# Nanobody mutations at the surface of a PLAT domain-containing protein

A loop tyrosine marked the binding site on the target, a PLAT domain-containing protein from Rhodospirillales. The starting nanobody packed against it with CDR1, while CDR2 and CDR3 reached largely hydrophobic strands. All structures and binding effects described here were computed, not measured.

Target sequence: MGKNMFKKILIGMVCLMLFSSSGSASGKFLLNDYSLAVEELSSDGIYKTYSFSYNGSSIGEITSIDLSVRKIQRDKKDNFYFVFAATTGGSGCSEVILVISVTDGQYNLSPSIYFCGGLENAEYIENLDGLYLDGADRSDQKIHYYVNNIGKVKASETEFVENPFF

Starting nanobody: QVQLQESGGGLVQAGGSLRLSCAVSGSSFSINLMGWYRQAPGKQREFVASITIFEVASYRDSVKGRFTISRDNAKNTVYLQMNSLKPEDTAVYYCNADQDFIKIKGRFQTYWGQGTQVTVSS

Here is the predicted structure of the unmutated complex.
């Protein structure tokens, strides 16, 4: 089995297993010669603990009611973007968004991004060279976030029409 | 342990101003969403304002234009500037804060302060 074919098959299976509620389920995303893995470590009532690792080394843990993958994007420069949504169970915001990017073999974590009225869209925009997240605040006003390939974040009440870091 | 301490409440005449502060202390300095809620006697606690670490602010419609939320990330402190106060703004004001959970072991957690009384007289 060739590396490329194996990676494609494994990635597909891993995405389905990532969202299983069963105990030790795990998922792996093969990124050229690198890997990002998300593993459900434990379950305590409605809460689950997830471990994130990059090339076998831990990069963080979260505990939430649920964790879903909303977007996996590879750009033309072989950067990767992963958009995770964690269901918090809090009274104020339904989802907290976590972006992990991989650039030149290095992972980058964004700060948590809150959409208290919900995430509506996650899109990579090639000519803006970044990931674009759209959603609403608690008053249903539109809020826009831009996340670059090293995890830096800008927010705006209006849509981005250019890269806000240049 | 994370602790939230509100201050700045008091008695003020209608049309007056107050500035509330809420300082977050403890071992964690990764505080993301912070906000203010209020509860009047016999009523349910209601949202007033919130602000993200990116300084994106959201307001209850009835306070837009009168209240301004801000934060000092170096001090883990959130502020609520309340102008043009009305008797309807009378309530106990509570701050809250969400700990950023991806960079530390732990559960997603929202912390609440003990509250500060705001009384607006006519």
């Amino acid at each position: 089995m060739g590396k490329n074919m194996f990676k494609k098959i494994l990635i597909g299976m891993v995405c389905l297993m990532l969202f299983s509620s069963s105990g030790s389920a795990s998922g792996k995303f093969l990124l050229n010669d690198y890997s990002l893995a998300v593993e459900e470590l434990s379950s305590d009532g409605i809460y689950k603990t997830y471990s994130f690792s990059y090339n076998g080394s831990s990069i963080g843990e979260i505990t939430s009611i649920d964790l879903s993958v909303r977007k996996i994007q590879r750009d033309k420069k072989d950067n990767f973007y992963f958009v995770f949504a964690a269901t918090t169970g809090g009274s104020g915001c339904s989802e907290v968004i976590l972006v992990i990017s991989v650039t030149d073999g290095q992972y980058n974590l964004s700060p948590s991004i809150y959409f208290c009225g919900g995430l509506e869209n996650a899109e990579y925009i090639e000519n803006l060279d970044g990931l674009y997240l759209d959603g609403a605040d608690r008053s249903d006003q539109k809020i826009h976030y831009y996340v670059n390939n090293i995890g830096k974040v800008k927010a705006s009440e209006t849509e981005f029409v250019e890269n806000p870091f240049f | 342990q994370v602790q939230l301490q509100e201050s700045g409440g008091g008695l003020v005449q209608a049309g007056g101003s107050l500035r509330l502060s809420c300082a977050v202390s403890g071992s964690s300095f990764s505080i993301n969403l912070m906000g203010w809620y209020r509860q009047a006697p016999g009523k349910q606690r209601e949202f007033v304002a919130s602000i993200t670490i990116f300084e994106v602010a959201s307001y209850r419609d009835s306070v837009k234009g009168r209240f301004t939320i801000s934060r000092d990330n170096a001090k883990n402190t959130v502020y609520l500037q309340m102008n043009s106060l009305k008797p309807e703004d009378t309530a106990v004001y509570y701050c809250n804060a969400d700990q950023d959970f991806i960079k530390i072991k732990g559960r997603f957690q929202t912390y609440w302060g003990q509250g500060t009384q705001v009384t607006v007289s006519s």

Numbering ran sequentially along each chain and followed no antibody scheme. All mutations were in the binder, and each mutant was made from and compared with the template, the best design up to that point.

## CDR1 and its neighbouring loops

N32Q/V56T altered N32 in CDR1, which hydrogen-bonded to the backbone of target S112 and packed on Y114, and V56 in CDR2, which touched target I143. The pair likely made the binder much looser than the template. No reliable bound structure emerged. Glutamine may have overshot the backbone partner, or threonine's hydroxyl may have suited a nonpolar contact poorly.

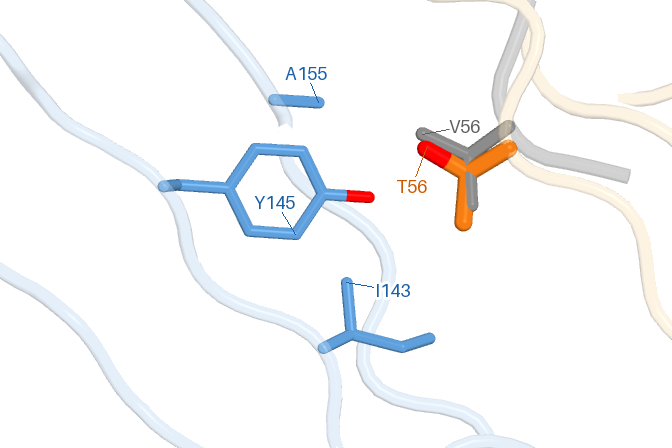
V56T near target I143, Y145 and A155, with the old side chain gray, the new one orange and target residues blue. Only one of the repeated predictions is pictured each time, with dashes for its possible hydrogen bonds; the text counts only contacts that most of the models share.

L33I/R107G changed L33 in CDR1, which lay against target Y114, and R107 in CDR3, which lay against target Y47 and T63. The mutant was predicted to be strongly affinity-lowering. Its position on the target was uncertain. Isoleucine branches closer to the backbone than leucine, and glycine removes side-chain packing and adds flexibility, so either could have been responsible.

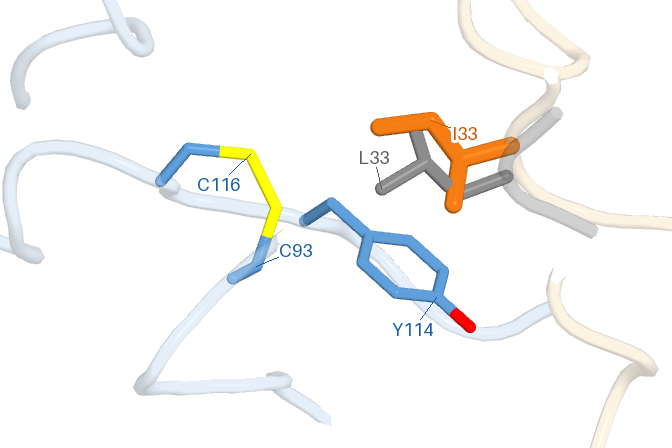
L33I beside target C93, Y114 and C116.

## The hydrophobic strands

F101K/I102F replaced adjacent CDR3 residues. F101 had packed on target I62, A86, V96 and L98, and I102 on target I62 and L98. On this prediction, binding would be about the same, and the template was kept. K101 only grazed target E61, but F102 spread across target F52, I59, G60, L98 and L109 and formed a backbone hydrogen bond with E61. Binder G106 lost its backbone pairing with target T63. Gains at one position plausibly offset losses elsewhere.

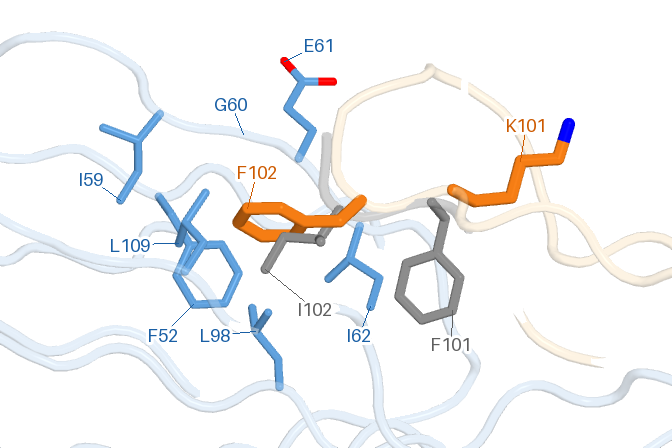
I102F and F101K with target F52, I59, E61, I62 and L98.

L33W/F54Y enlarged L33, on target Y114, and F54 in CDR2, which rested on target P111, I113, Y145 and V153. Predicted binding was severely impaired. The complex could not be modelled with confidence. Tryptophan may have been too bulky, or the tyrosine hydroxyl may have lacked a partner in a mostly nonpolar patch.

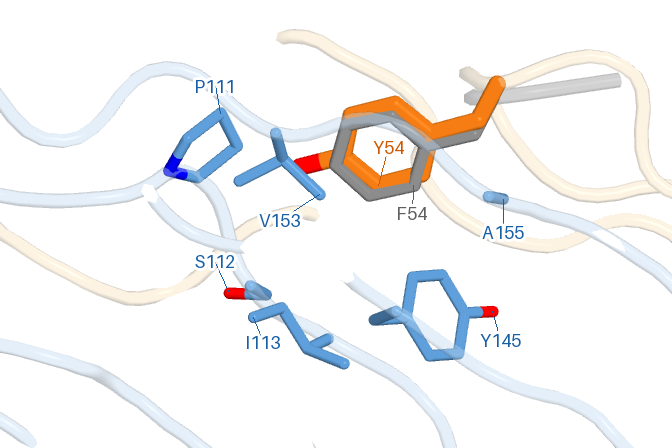
F54Y among target P111, I113, Y145 and V153.

D100L/K103G removed charges from CDR3, where D100 had hydrogen-bonded to target S112 and K103 had only brushed target L109. Set against the template, the mutant was predicted to be a stronger binder, and it became the new template. L100 packed on target I62 and V96 and bonded to S112 through its own backbone, while G103 made only light contact. Binder I102 gained target F52 and I100, although F101 left target I62 and L98, and N32 lost its bond to target S112. Leucine probably suited this greasy surface better than a carboxylate, but glycine may also have helped the loop settle.

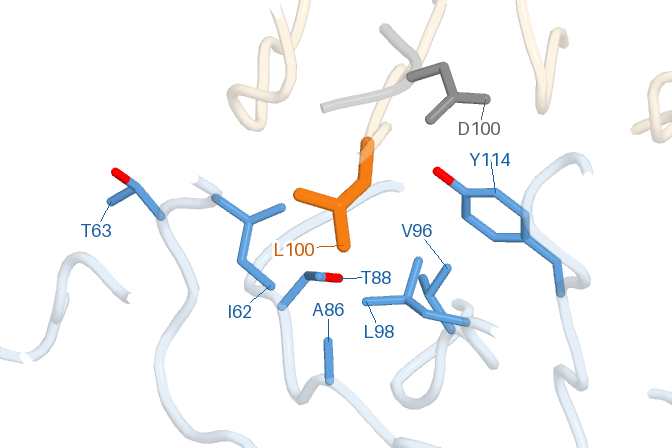
D100L with target I62, A86, V96, L98 and Y114.

L100M/G106W changed that leucine, on target I62 and V96, and G106 in CDR3, which skimmed target E61 and I62. The pair likely made binding far looser. No dependable arrangement was found. An indole may not have fitted so near the strand, and flexible methionine may have packed less well than leucine.

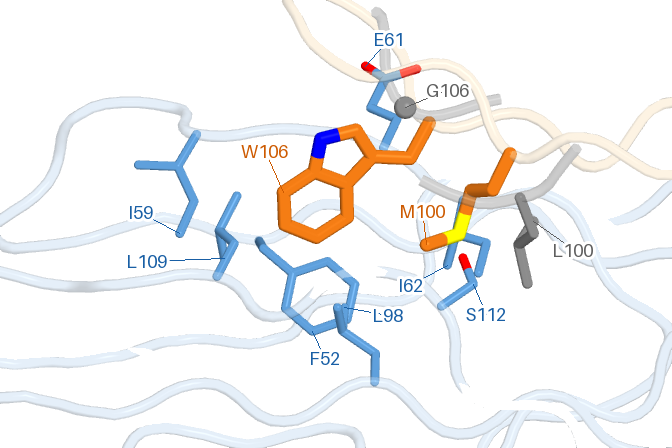
G106W and L100M near target F52, E61, I62 and L98.

F54I/F108S removed aromatic rings from CDR2 and CDR3. F54 had covered target P111, I113, Y145 and V153, and F108 target T88 and G90. The mutant was predicted to be sharply affinity-lowering. The modelled complex was unreliable, perhaps because smaller side chains could not replace the broad packing faces of the rings.

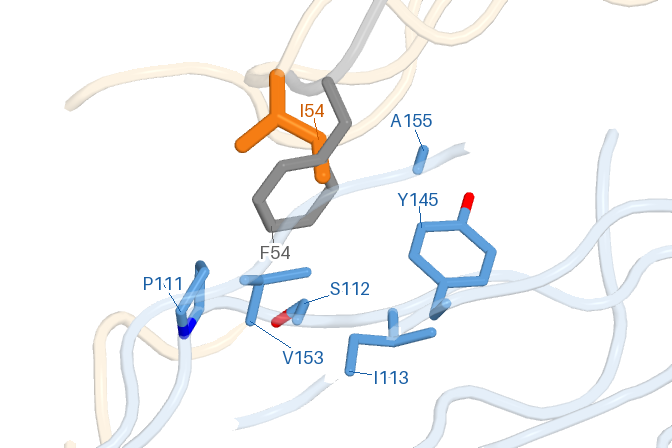
F54I with target P111, I113, Y145 and V153.

## The Y114 loop and the E61–T63 strand

L33R/G103K introduced positive charges at L33, which packed on target C93 and Y114, and G103, which lightly touched target I59, G60, E61 and L109. On this prediction, binding would be much weaker. No binding mode was clear. Arginine may have been repelled by nearby target R138, or the remodelled CDR3 may no longer have accommodated its original lysine.

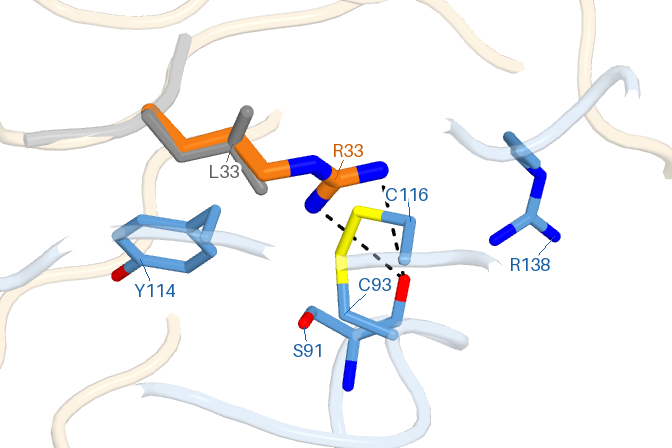
L33R near target C93, Y114, C116 and R138.

G106L/R107S altered CDR3 residues that both grazed target E61 and I62, with R107 also reaching T63. Binding was computed to be greatly impaired. The model gave no trustworthy contacts to explain this. As with G106W, a side chain at position 106 might have crowded the strand, though losing arginine beside an acidic residue could also have mattered.

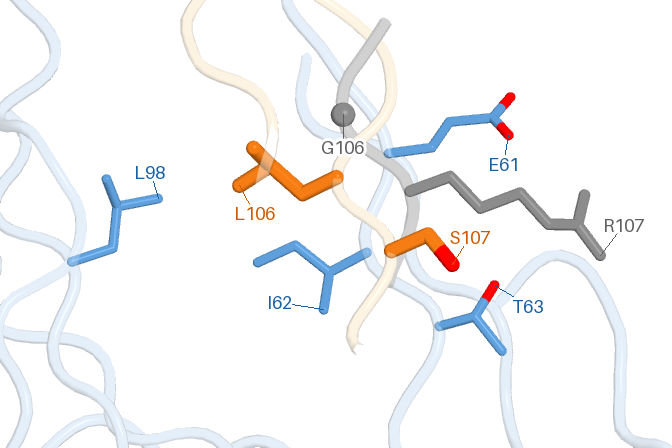
R107S and G106L along target E61, I62 and T63.

N32T/A57R changed N32, then packing on target Y114, and A57 in CDR2, which was in slight contact with target D137. Relative to the template, the mutant was predicted to be a weaker binder. T32 packed on target S112 and Y114 and hydrogen-bonded to Y114, while R57 formed no salt bridge with target D137. Binder F108 gained a backbone bond with target T63, and F54 lost target I113. These contacts did not clearly explain the decline.

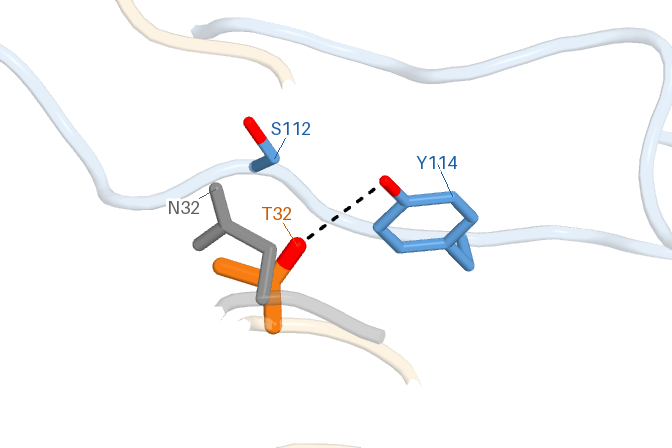
N32T beside target S112 and Y114.

L33N/G103F made L33, on target C93 and Y114, polar and placed a ring at G103, beside target I59–E61 and L109. The pair likely loosened binding greatly. The nanobody could not be placed reliably. Asparagine may have given up useful hydrophobic packing, or phenylalanine may have found too little room.

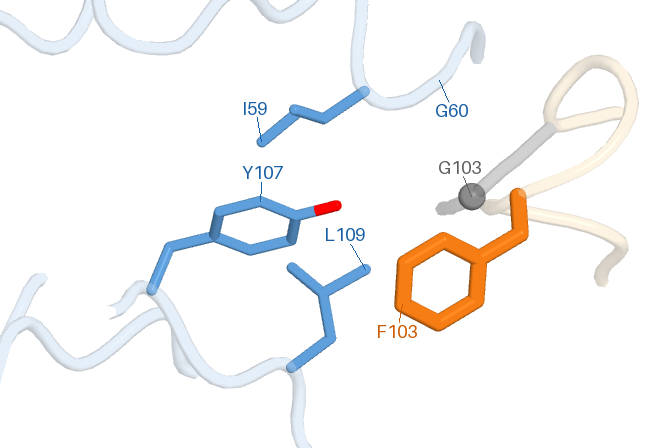
G103F near target I59, G60, Y107 and L109.

N32D/I102F changed N32, on target Y114, and I102, on target F52, G60, L98, I100 and L109. The mutant was predicted to be affinity-enhancing and became the template. D32 kept the packing on target Y114 and added a hydrogen bond to it. F102 exchanged target I100 for I59 and I62. Binder L100 traded its bond to target S112 for packing, F108 reached target Y114, and F54 lost target I113. The ring probably filled the hydrophobic patch better, as F101K/I102F had suggested, but neither mutation was tested alone.

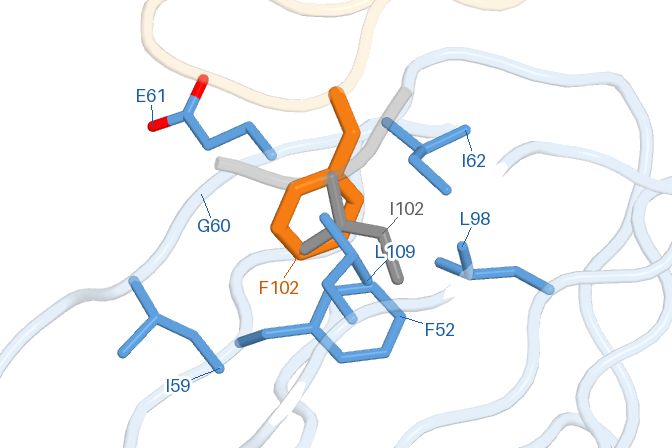
I102F among target F52, I59, I62, L98 and L109.

## The aromatic contacts

F54Y/R107E altered F54, on target P111, Y145 and V153, and R107, on target T63. On this prediction, binding would be far weaker. As with the earlier F54Y mutant, no credible complex resulted. The hydroxyl was again a suspect, although glutamate could also have been repelled by target E61.

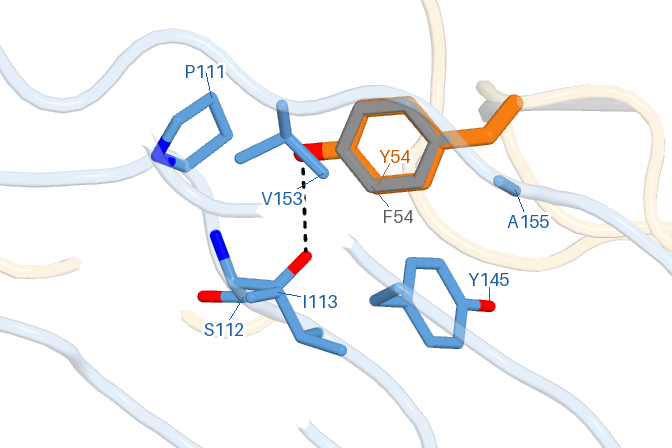
F54Y with target P111, Y145 and V153.

F102M/G103A replaced F102, which covered target F52, I59, G60, I62, L98 and L109, and G103, which by then paired its backbone with target E61. Modelled binding was heavily impaired. M102 lost target I59 and L98, and A103 lost the pairing and merely brushed target G60. The backbone bond of binder L100 moved from target Y114 to S112. Methionine apparently covered less of the patch, and even a methyl group at position 103 may have disturbed the backbone fit.

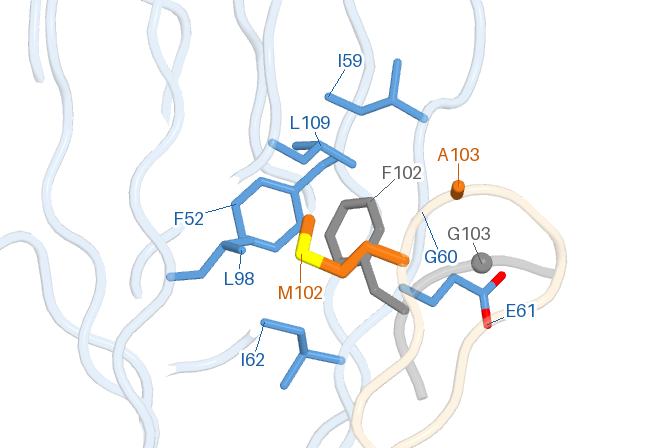
F102M and G103A with target F52, I59, E61 and L98.

F102I/F108P removed the same ring from that patch, along with F108, which packed on target T88 and Y114. Set against the template, the mutant was predicted to be a much weaker binder. I102 made no lasting contact, and P108 kept only target T88. Binder L100 lost target I62, S112 and Y114, while I104 paired with the backbone of target E61. Because isoleucine had packed well in earlier templates, proline may have displaced the loop.

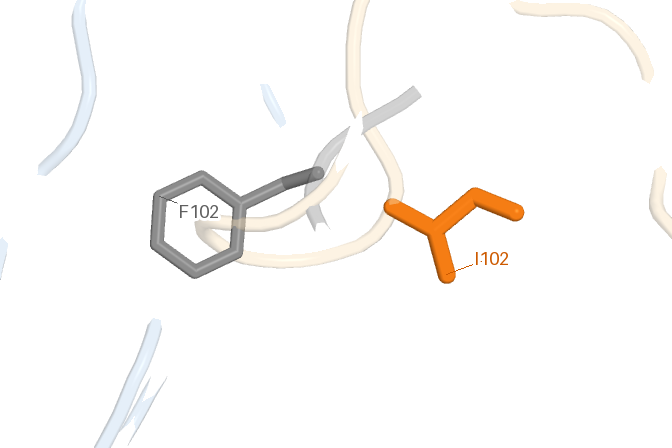
F102I, with the old binder laid onto the new pose.

## The G90–C93 loop

D98E/T110D altered the flanks of CDR3, where D98 had just grazed target Y114 and T110 had no persistent contact. The pair likely made the binder tighter, and the mutant became the template. E98 packed on target G90 and hydrogen-bonded to the backbone of S91, G92 and C93, whereas D110 only skimmed G90 and S91. Binder L33 and framework Y37 also engaged this loop, although L100 lost target S112 and F108 lost target Y114. Glutamate's extra methylene probably brought its carboxylate within reach of the backbone amides, but a contribution from D110 could not be excluded.

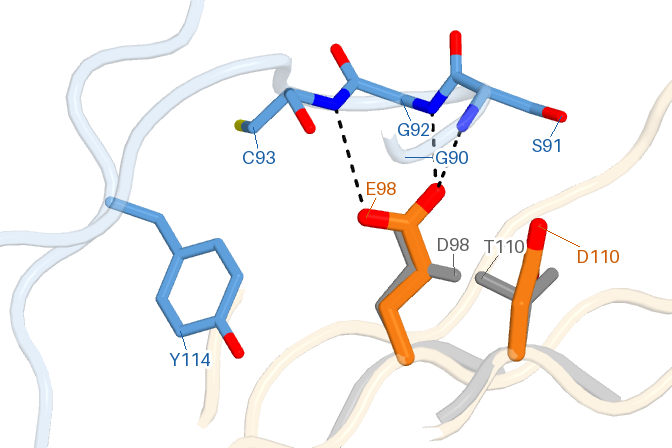
D98E and T110D with target G90, S91, G92, C93 and Y114.

## The interface as a whole

The best design carried N32D/D98E/D100L/I102F/K103G/T110D. It was predicted to bind far better than the starting nanobody, with a confidently modelled interface.

Final nanobody: QVQLQESGGGLVQAGGSLRLSCAVSGSSFSIDLMGWYRQAPGKQREFVASITIFEVASYRDSVKGRFTISRDNAKNTVYLQMNSLKPEDTAVYYCNAEQLFFGIKGRFQDYWGQGTQVTVSS

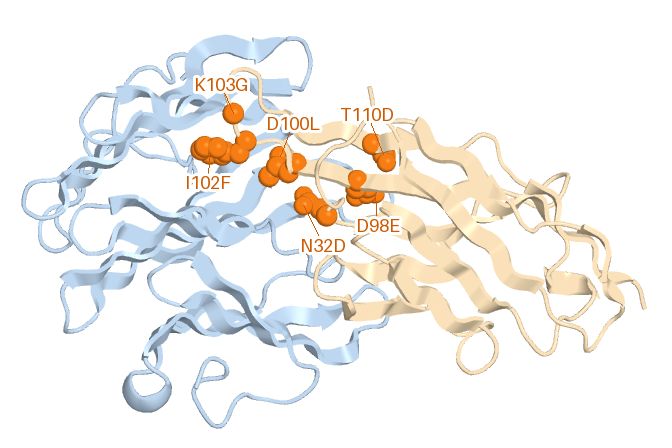
The final complex, with the target pale blue, the binder pale orange and side chains that differ from the start as orange spheres.

The predictions favored a hydrophobic CDR3 core, with binder L100 on target I62 and V96 and binder F102 on the patch around target F52, L98 and L109. Glycines at binder positions 103 and 106 accompanied backbone pairing with target E61 and T63, supported by binder R107 and F108. Around the target's loops, the preferred binder residues were D32 and L33 against Y114, and the longer acidic side chain of E98 against the S91–C93 backbone. In CDR2, F54 and V56 supplied nonpolar packing, and S58 bonded to target D137.

The predictions disfavored mutants that added side chains at binder positions 103 or 106, removed the final ring at 102, or replaced L33, F54, R107 or F108. Because mutations always came in pairs, each single-position preference remained an inference.